# Shaping a helical minibinder for an IMP dehydrogenase

A methionine, with its long and flexible nonpolar side chain, lay at the heart of this binding site, among leucines and isoleucines on a largely helical surface. The target was inosine-5-monophosphate dehydrogenase from Candidatus Bathyarchaeota, possibly just one domain of it.

Target sequence: MFVKDVMTSPVVTLDEHVTSNEVANVMAEKALGCVIITNKTGKPLGIITERDLVQRVLAKNLVPSNVKAKLIMTSPLVTISPNATVTDAAKQMNSLNIRRLGVVYKGSLRGIVTSKDVLGVMPELIEIIQEKTMISCVTEINQNPDVDSSLSGYCDQCDVYSENLKLVNGENICEECQSDLGD

Starting binder, 71 residues: QSFDSKIEKEIIEIAQVLSWLRKVEVKDDDDDGEEIKKILEQLAKLAKKRGLISEELQEKIDEIMKKLENN

Folding the sequences together gives this model.
């Protein structure tokens, strides 16, 4: 699973010279928790989150229209490749204690990946692993149907560990449950 | 390396990702702890079904569950 498969795209960006109230208005209008801050040519410079607005503007009793985005952004923008894995993203988030990464390819901002994006795909990865084990079992049995090959694992019928599973109607069934079917 | 060894590595990797995400998710007042718990239960069921409960995997699961219960 790659960052490009789970990232949010397209990315909302604002120029470094916009004011903090303009940032807040865009967040409110588009229901965004963050925006990326760019220079005049669109190069990503940093990120502003809702928490940054609270902590760096409101908590300091500053007038938002007097505070430019570049003064309160987190800079530089921490980035990751769209071709990196979601594991790589989680590792970088943990190492830097951050929850958002800019996704950049050849200097171009492609999206944002968050800790919630990575968490949200974990069930899918588990299902892929589960399907790999099912396909491997079917392929092995189909290649050698008459060989006394045994599988080890838990029976799908009774959930008892067995070293002598056979695939029956798409399920791994232990010897005890197999005999119930045969009689 | 056997097929089961490769699957075990993938399961451990997911457990590692969940551990990292648990550490960074605390700040937003979202109840992601329940979601992480549900995913760990899926992972443990898969590992148990395949007989892949190594000491390393069990320790990672226990660590994450303990942190989720820590108020």
């Amino acid at each position: 699973m790659f960052v490009k498969d789970v990232m949010t795209s397209p990315v909302v960006t604002l120029d470094e010279h916009v004011t903090s109230n303009e940032v807040a208005n865009v967040m409110a209008e588009k229901a965004l928790g963050c925006v990326i801050i760019t220079n005049k040519t669109g190069k990503p410079l940093g990120i502003i989150t809702e928490r940054d607005l609270v902590q760096r503007v409101l908590a300091k009793n500053l007038v938002p229209s007097n505070v430019k985005a570049k003064l309160i952004m987190t800079s530089p923008l921490v980035t990751i490749s769209p071709n990196a894995t979601v594991t790589d993203a989680a590792k970088q988030m943990n190492s830097l204690n951050i929850r958002r990464l800019g996704v950049v390819y050849k200097g171009s901002l492609r999206g944002i990946v968050t800790s919630k994006d990575v968490l949200g795909v974990m069930p899918e990865l588990i299902e892929i692993i589960q399907e790999k084990t099912m396909i491997s079992c079917v392929t092995e049995i189909n290649q050698n149907p008459d060989v006394d090959s045994s599988l080890s694992g838990y029976c799908d019928q009774c959930d008892v560990y067995s070293e002598n599973l056979k695939l029956v109607n798409g399920e791994n069934i232990c010897e005890e449950c197999q005999s119930d079917l045969g009689d | 390396q056997s097929f089961d060894s490769k699957i075990e590595k993938e399961i451990i990797e997911i457990a590692q990702v969940l551990s990292w995400l648990r550490k960074v998710e605390v700040k937003d007042d979202d109840d992601d702890g329940e979601e992480i718990k549900k995913i760990l239960e899926q992972l443990a069921k898969l590992a148990k079904k395949r007989g892949l409960i190594s000491e390393e995997l069990q320790e990672k699961i226990d660590e994450i569950m303990k942190k989720l219960e820590n108020n």

Every structure here was predicted, and every verdict on binding was computed from those models rather than measured. Each mutant was compared with the parent sequence, the best design up to that point. All swaps were in the binder, and residues numbered above 71 belong to the target.

## 1. Positions 14 and 39

Isoleucine 14 to asparagine came with isoleucine 39 to aspartate. In the binder's first helix, Ile14 had touched target Leu125 and Ile126; in its second, Ile39 had touched Leu119, Met122 and Pro123. The call: predicted far worse.

Asn14 shifted to Met122, and Asp39 to Pro123 and Ile126. Burying polar groups against this greasy patch probably cost them their water without supplying new partners.

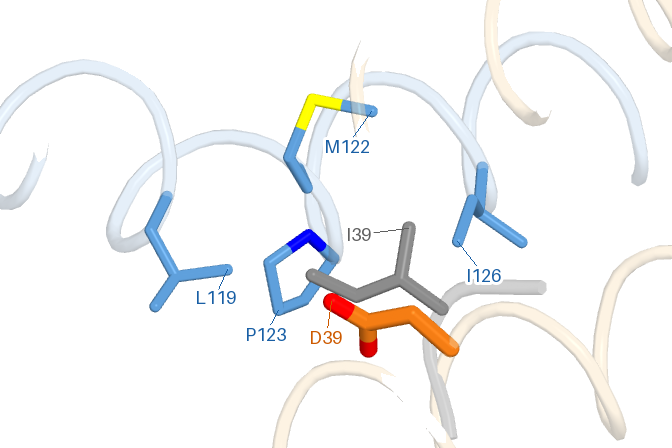
Isoleucine 39 to aspartate near Leu119, Met122, Pro123 and Ile126, with the old side chain gray, the new orange and the target's residues blue. Only one of the repeated predictions is pictured each time, with dashes for its possible hydrogen bonds; some don't hold up in repeat predictions, and the text doesn't count them.

## 2. Positions 10, 14 and 39

Those two swaps were repeated with glutamate 10 to aspartate. Glu10 had touched Ile129 and formed a salt bridge with Lys132. Following these swaps, the binder was predicted to bind far more weakly.

Asp10 kept both contacts, but the pose shifted and Asp39 reached only Ile126. The polar pair again seemed the likely cause.

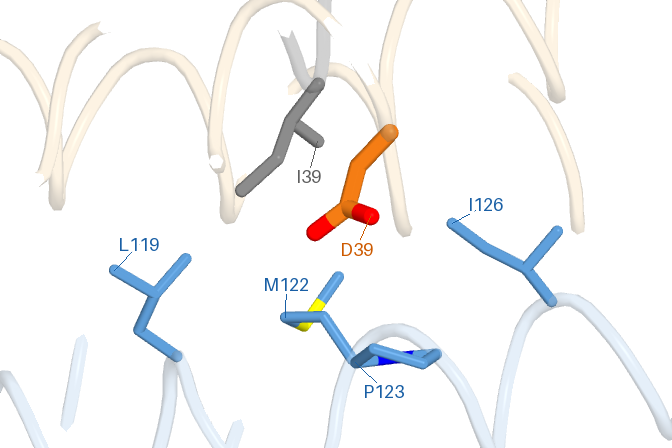
Isoleucine 39 to aspartate, with target Leu119, Met122, Pro123 and Ile126.

## 3. Positions 11, 22 and 50

The swaps were isoleucine 11 to leucine, arginine 22 to alanine and arginine 50 to asparagine. Ile11 had touched Ile129 and Arg50 had touched Thr133, while Arg22 had no steady partner. The set was a predicted gain for binding and became the parent sequence.

Leu11 and Asn50 kept the same partners, Ala22 had none, and binder Asp29 gained a salt bridge to Lys116. Other contacts lapsed, so the source of the gain was unclear.

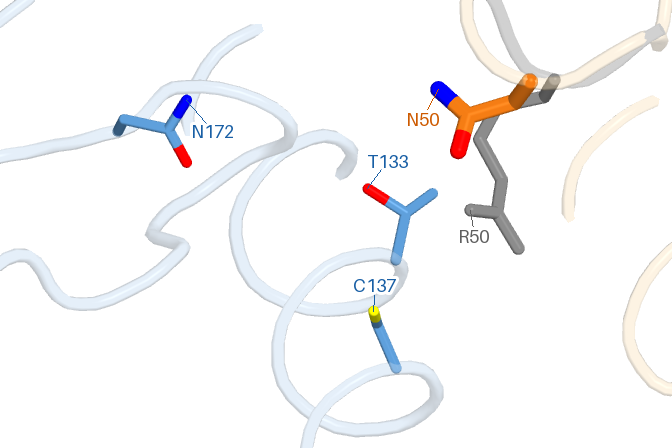
Arginine 50 to asparagine, with target Thr133, Cys137 and Asn172.

## 4. Positions 21, 46 and 49

Leucine 21 to methionine joined leucine 46 to isoleucine and lysine 49 to arginine. Leu21 had rested against Ser115, Val118 and Leu119, and Leu46 against Ile129 and Gln130; Lys49 had no steady partner. The call: predicted worse.

Met21 also reached Ala90 and Met93, Arg49 hydrogen-bonded to the Gly170 backbone, and Ile46 traded Ile129 for Ile126. Binder Ile39 lost Leu119, so disturbed packing along the second helix may have outweighed the additions.

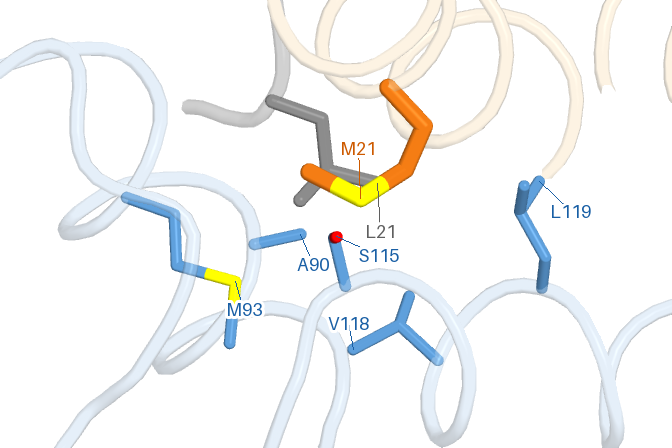
Leucine 21 to methionine, with target Ala90, Met93, Ser115, Val118 and Leu119.

## 5. Positions 17 and 42

Valine 17 to isoleucine accompanied glutamine 42 to arginine. Val17 had touched Thr87, Ala90 and Met122, and Gln42 had touched Ile126. Afterward, the binder was predicted to bind about as strongly as before, and the parent sequence stayed.

Both replacements kept their partners, suggesting room for an extra carbon at position 17.

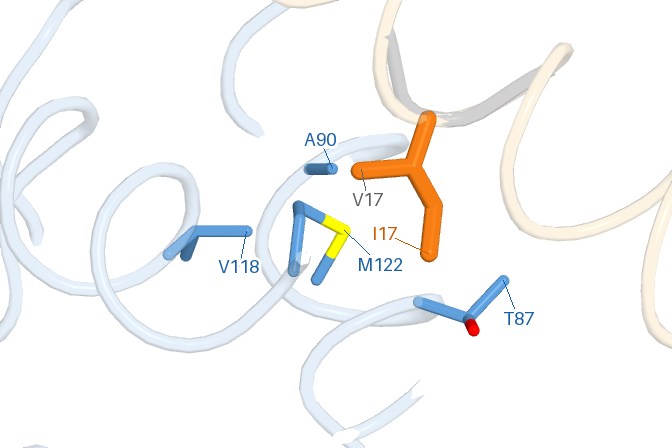
Valine 17 to isoleucine near Thr87, Ala90, Val118 and Met122, with the old binder laid onto the new pose.

## 6. Positions 3 and 49

Phenylalanine 3 to alanine was paired with lysine 49 to glutamate. Phe3 had lain against Lys132 and Ser136, while Lys49 had no steady partner. The pair was roughly binding-neutral in the prediction.

Neither new residue held a steady contact, so the ring at the binder's tip appeared dispensable.

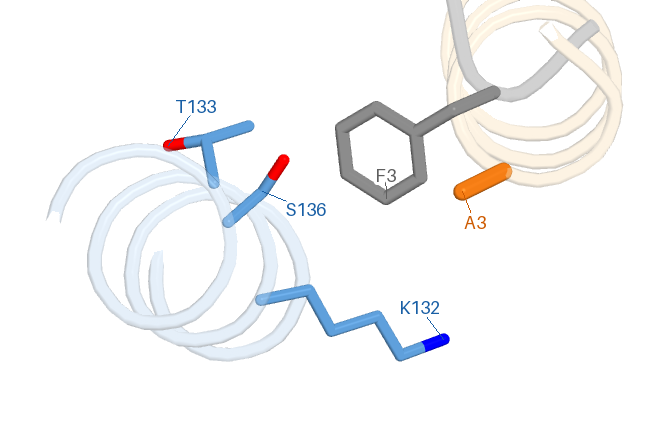
Phenylalanine 3 to alanine, with target Lys132, Thr133 and Ser136.

## 7. Positions 13, 21 and 32

This mutant combined glutamate 13 to aspartate, leucine 21 to phenylalanine and aspartate 32 to threonine. Glu13 had hydrogen-bonded to Thr87, Leu21 had occupied its site by Val118, and Asp32 had touched Lys116 and salt-bridged Arg99. The call: no real difference predicted.

Asp13 lost Thr87, Thr32 hydrogen-bonded to Lys116, and Phe21 added Ala90 and Met93. The site apparently accepted a nonpolar ring, though gains and losses may have cancelled.

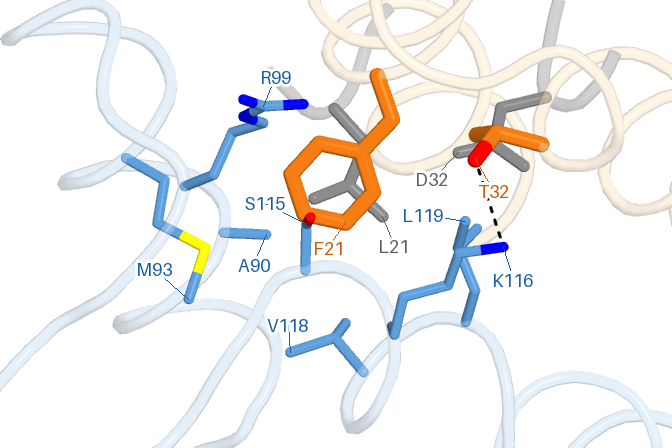
Leucine 21 to phenylalanine and aspartate 32 to threonine, with target Ala90, Met93, Arg99, Ser115, Lys116, Val118 and Leu119.

## 8. Positions 3, 21 and 39

Phenylalanine 3 to tyrosine, leucine 21 to lysine and isoleucine 39 to threonine replaced side chains that had touched, among others, Ser136, Val118 and Met122, respectively. Following these swaps, the binder was expected to bind far more weakly.

No reliable pose emerged. A charge at 21 and a hydroxyl at 39 plausibly clashed with their nonpolar surroundings.

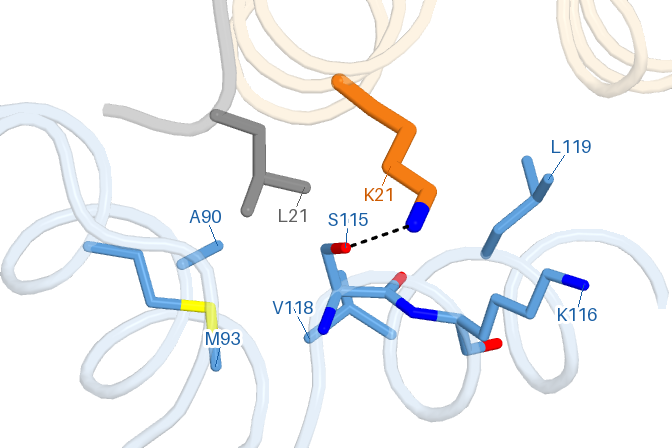
Leucine 21 to lysine, with target Ala90, Met93, Ser115, Lys116, Val118 and Leu119.

## 9. Positions 3, 13 and 21

The swaps were phenylalanine 3 to arginine, glutamate 13 to aspartate and leucine 21 to tyrosine, at residues that had met Ser136, Thr87 and Val118, respectively. They were a predicted loss for binding.

Arg3 hydrogen-bonded to Ser136, Asp13 lost Thr87, and Tyr21 added Ala90. Since mutant 7 had tolerated Asp13 with Phe21, tyrosine's hydroxyl was a suspect, although Arg3 could not be excluded.

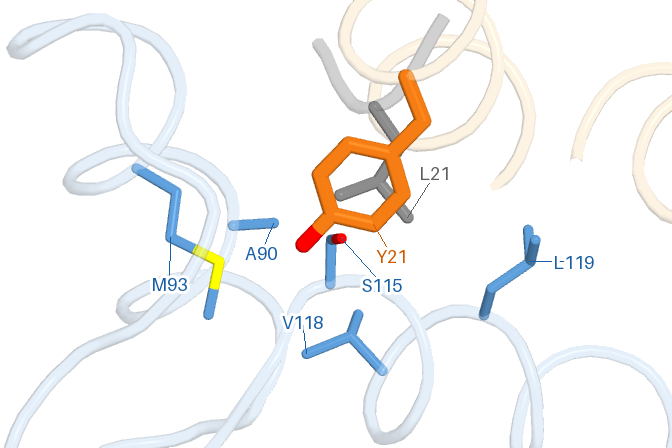
Leucine 21 to tyrosine, with target Ala90, Met93, Ser115, Val118 and Leu119.

## 10. Positions 11 and 21

Leucine 11 to serine came with leucine 21 to methionine. Leu11 had covered Ile129, and Leu21 had met Ser115, Val118 and Leu119. The call: predicted far worse.

Ser11 only grazed Ile129, and the pose shifted. Met21 made the same contacts as in mutant 4, a milder loss, which pointed toward the missing nonpolar bulk at 11.

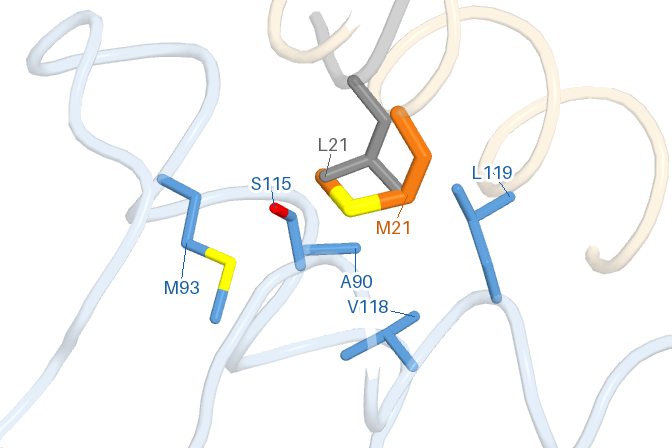
Leucine 21 to methionine amid target Ala90, Met93, Ser115, Val118 and Leu119.

## 11. Positions 3 and 27

Phenylalanine 3 to leucine accompanied lysine 27 to arginine. Phe3 had touched Lys132 and Ser136, while Lys27, in the loop, had brushed target Arg51. Afterward, predicted binding was about as strong as before.

Leu3 kept only Ser136. Arg27 hydrogen-bonded to Asn97 but approached the like charge of target Arg51, perhaps offsetting any benefit.

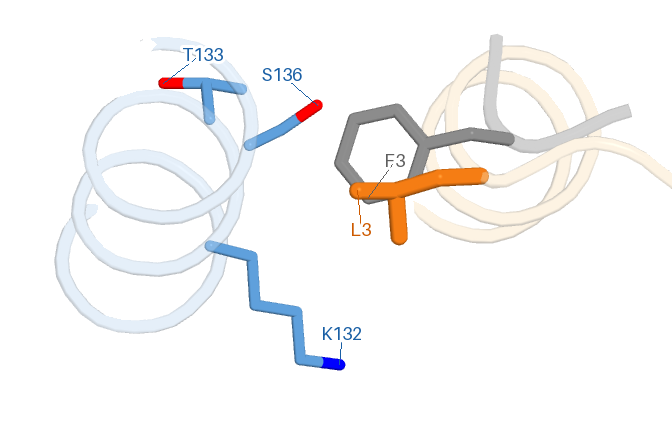
Phenylalanine 3 to leucine, with target Lys132, Thr133 and Ser136.

## 12. Positions 29 and 50

Aspartate 29 to asparagine was paired with asparagine 50 to serine. Asp29 had salt-bridged Lys116, and Asn50 had touched Thr133. The pair was computed to be roughly binding-neutral.

The bridge vanished and Ser50 scarcely reached Thr133. Neither contact seemed essential, though a new bridge from binder Glu13 to Lys91 may have compensated.

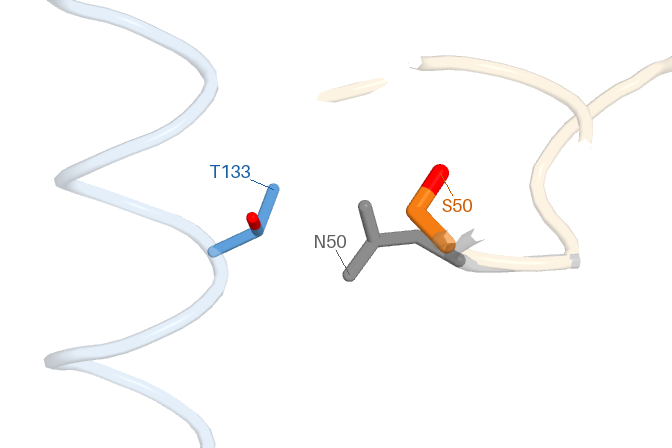
Asparagine 50 to serine near Thr133, with the old binder laid onto the new pose.

## 13. Positions 10, 24 and 36

The swaps were glutamate 10 to alanine, valine 24 to leucine and isoleucine 36 to lysine. Glu10 had met Ile129 and Lys132, Val24 had met Arg99, and Ile36 had met Leu119. The call: predicted worse.

Ala10 lost the Lys132 salt bridge, Leu24 moved to Met93 and Asn97, and Lys36 stayed on Leu119. The lost bridge or the charge beside a leucine could each have been responsible.

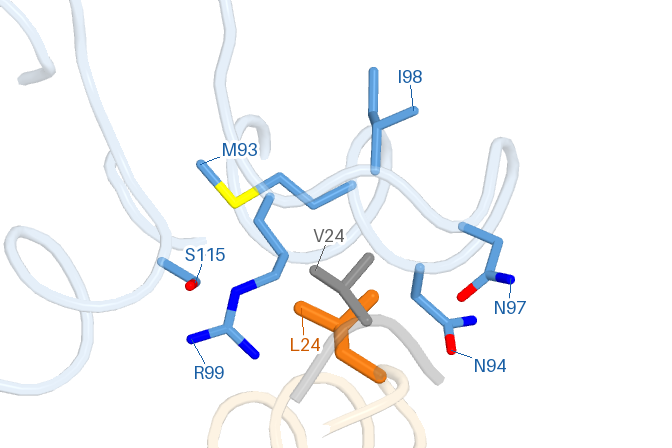
Valine 24 to leucine, with target Met93, Asn94, Asn97, Ile98, Arg99 and Ser115.

## 14. Positions 7, 14 and 17

Isoleucine 7 to aspartate, isoleucine 14 to glycine and valine 17 to tyrosine all altered the first helix. Ile7 had touched Ile129 and Lys132; Ile14, Leu125 and Ile126; and Val17, Thr87, Ala90 and Met122. Following these swaps, the binder was predicted to bind far more weakly.

The model could not place it confidently. Added charge, a helix-weakening glycine and a bulky ring may all have spoiled this nonpolar face.

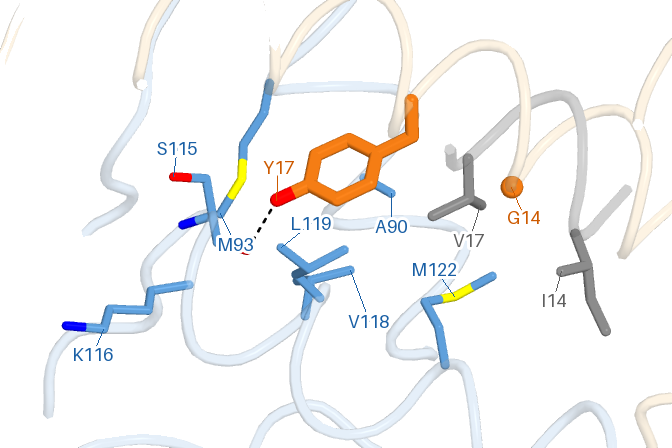
Valine 17 to tyrosine and isoleucine 14 to glycine, with target Ala90, Met93, Ser115, Lys116, Val118, Leu119 and Met122.

## 15. Positions 17 and 20

Valine 17 to isoleucine returned with tryptophan 20 to aspartate. Val17 had touched Thr87, Ala90 and Met122, and Trp20 had lain across Ala90, Lys91 and Asn94. The pair was a predicted gain for binding and became the parent sequence.

Both kept their partners, and Asp20 added a hydrogen bond to Asn94. Nearby, binder Leu21 reached Met93, Lys23 reached Asn94 and Val24 reached Ile98. Mutant 5 had shown no gain with Ile17, hinting that the small acid suited this polar rim, but neither swap was tested alone.

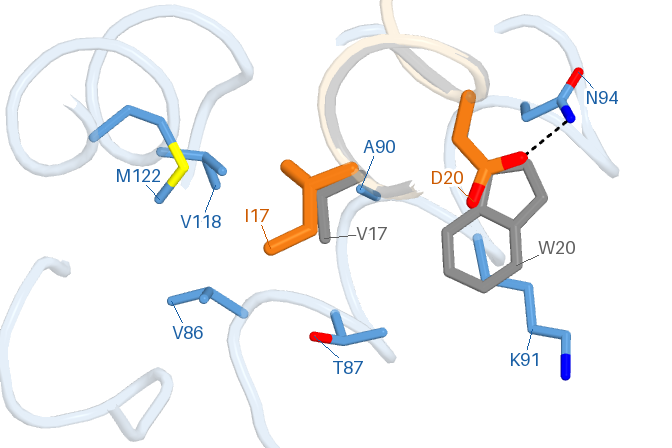
Valine 17 to isoleucine and tryptophan 20 to aspartate near Val86, Thr87, Ala90, Lys91, Asn94, Val118 and Met122, with the old binder laid onto the new pose.

## 16. Positions 11 and 62

Leucine 11 to phenylalanine accompanied aspartate 62 to leucine. Leu11 had touched Ile129, while Asp62, in the third helix, had no steady partner. The call: predicted far worse.

Phe11 spread onto Met122 and Ile126, but the pose shifted and binder Glu10 lost Ile129 and Lys132. The ring was probably too large, although Leu62, still away from the target, might have affected the fold.

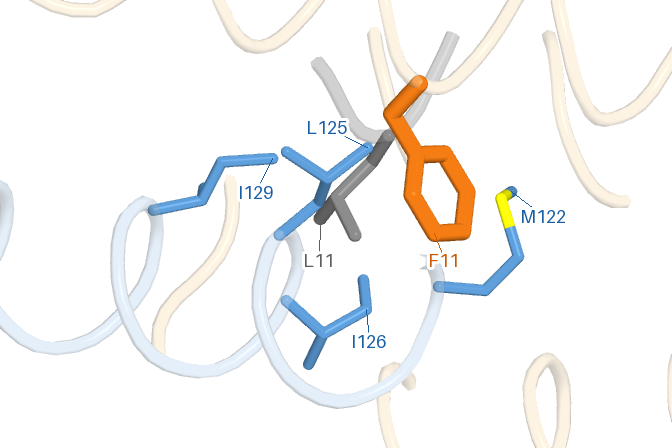
Leucine 11 to phenylalanine near Met122, Leu125, Ile126 and Ile129, with the old binder laid onto the new pose.

## 17. Positions 5 and 26

Serine 5 to arginine came with valine 26 to glutamate. Ser5 had no steady partner; Val26 had touched Asn97 and hydrogen-bonded through its backbone to Arg99. Afterward, the binder was expected to bind about as strongly as before.

Arg5 found no partner, while Glu26 kept those contacts and added hydrogen bonds with both residues. This loop may have relied more on its backbone than on the side chain at 26.

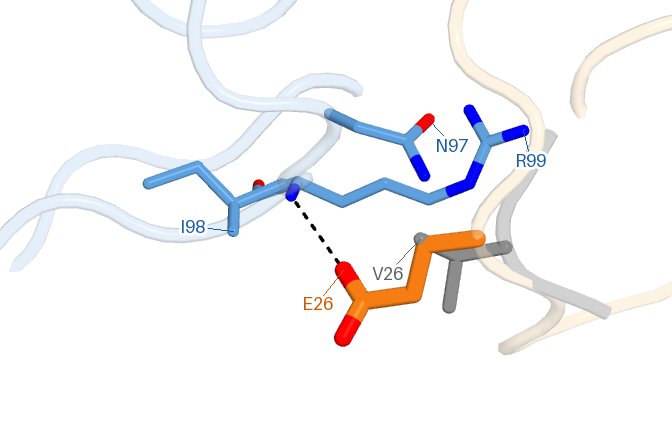
Valine 26 to glutamate near Asn97, Ile98 and Arg99, with the old binder laid onto the new pose.

## What the predictions favored

Mutant 15 was the best overall, with a confidently modelled interface and better predicted binding than the start. It carried Leu11, Ala22 and Asn50 from mutant 3, plus Ile17 and Asp20.

Final binder: QSFDSKIEKELIEIAQILSDLAKVEVKDDDDDGEEIKKILEQLAKLAKKNGLISEELQEKIDEIMKKLENN

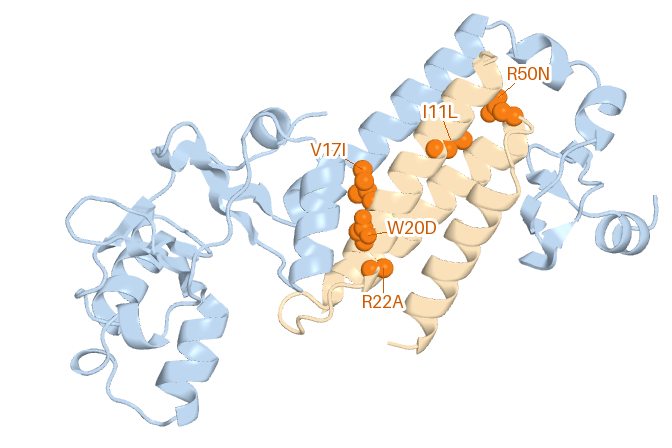
The final complex, with the target pale blue, the binder pale orange and side chains that differ from the start as orange spheres.

The predictions favored a nonpolar binder face: isoleucine at 7 and a mid-sized aliphatic at 11 against Ile129, isoleucine at 14 by Leu125, valine or isoleucine at 17 by Met122, leucine or possibly phenylalanine at 21 by Val118, and isoleucines at 36 and 39 over Leu119. Around that core, the best design placed acids at 10, 20 and 32 against Lys132, Asn94 and Arg99, with loop backbone bonds to Asn97 and Arg99. Positions 3, 5, 26, 29 and 50 looked more forgiving.

Although swaps were always tested in groups, the predictions argued against polar or charged side chains at 14, 21 and 39, and against either shrinking position 11 to serine or enlarging it to a ring.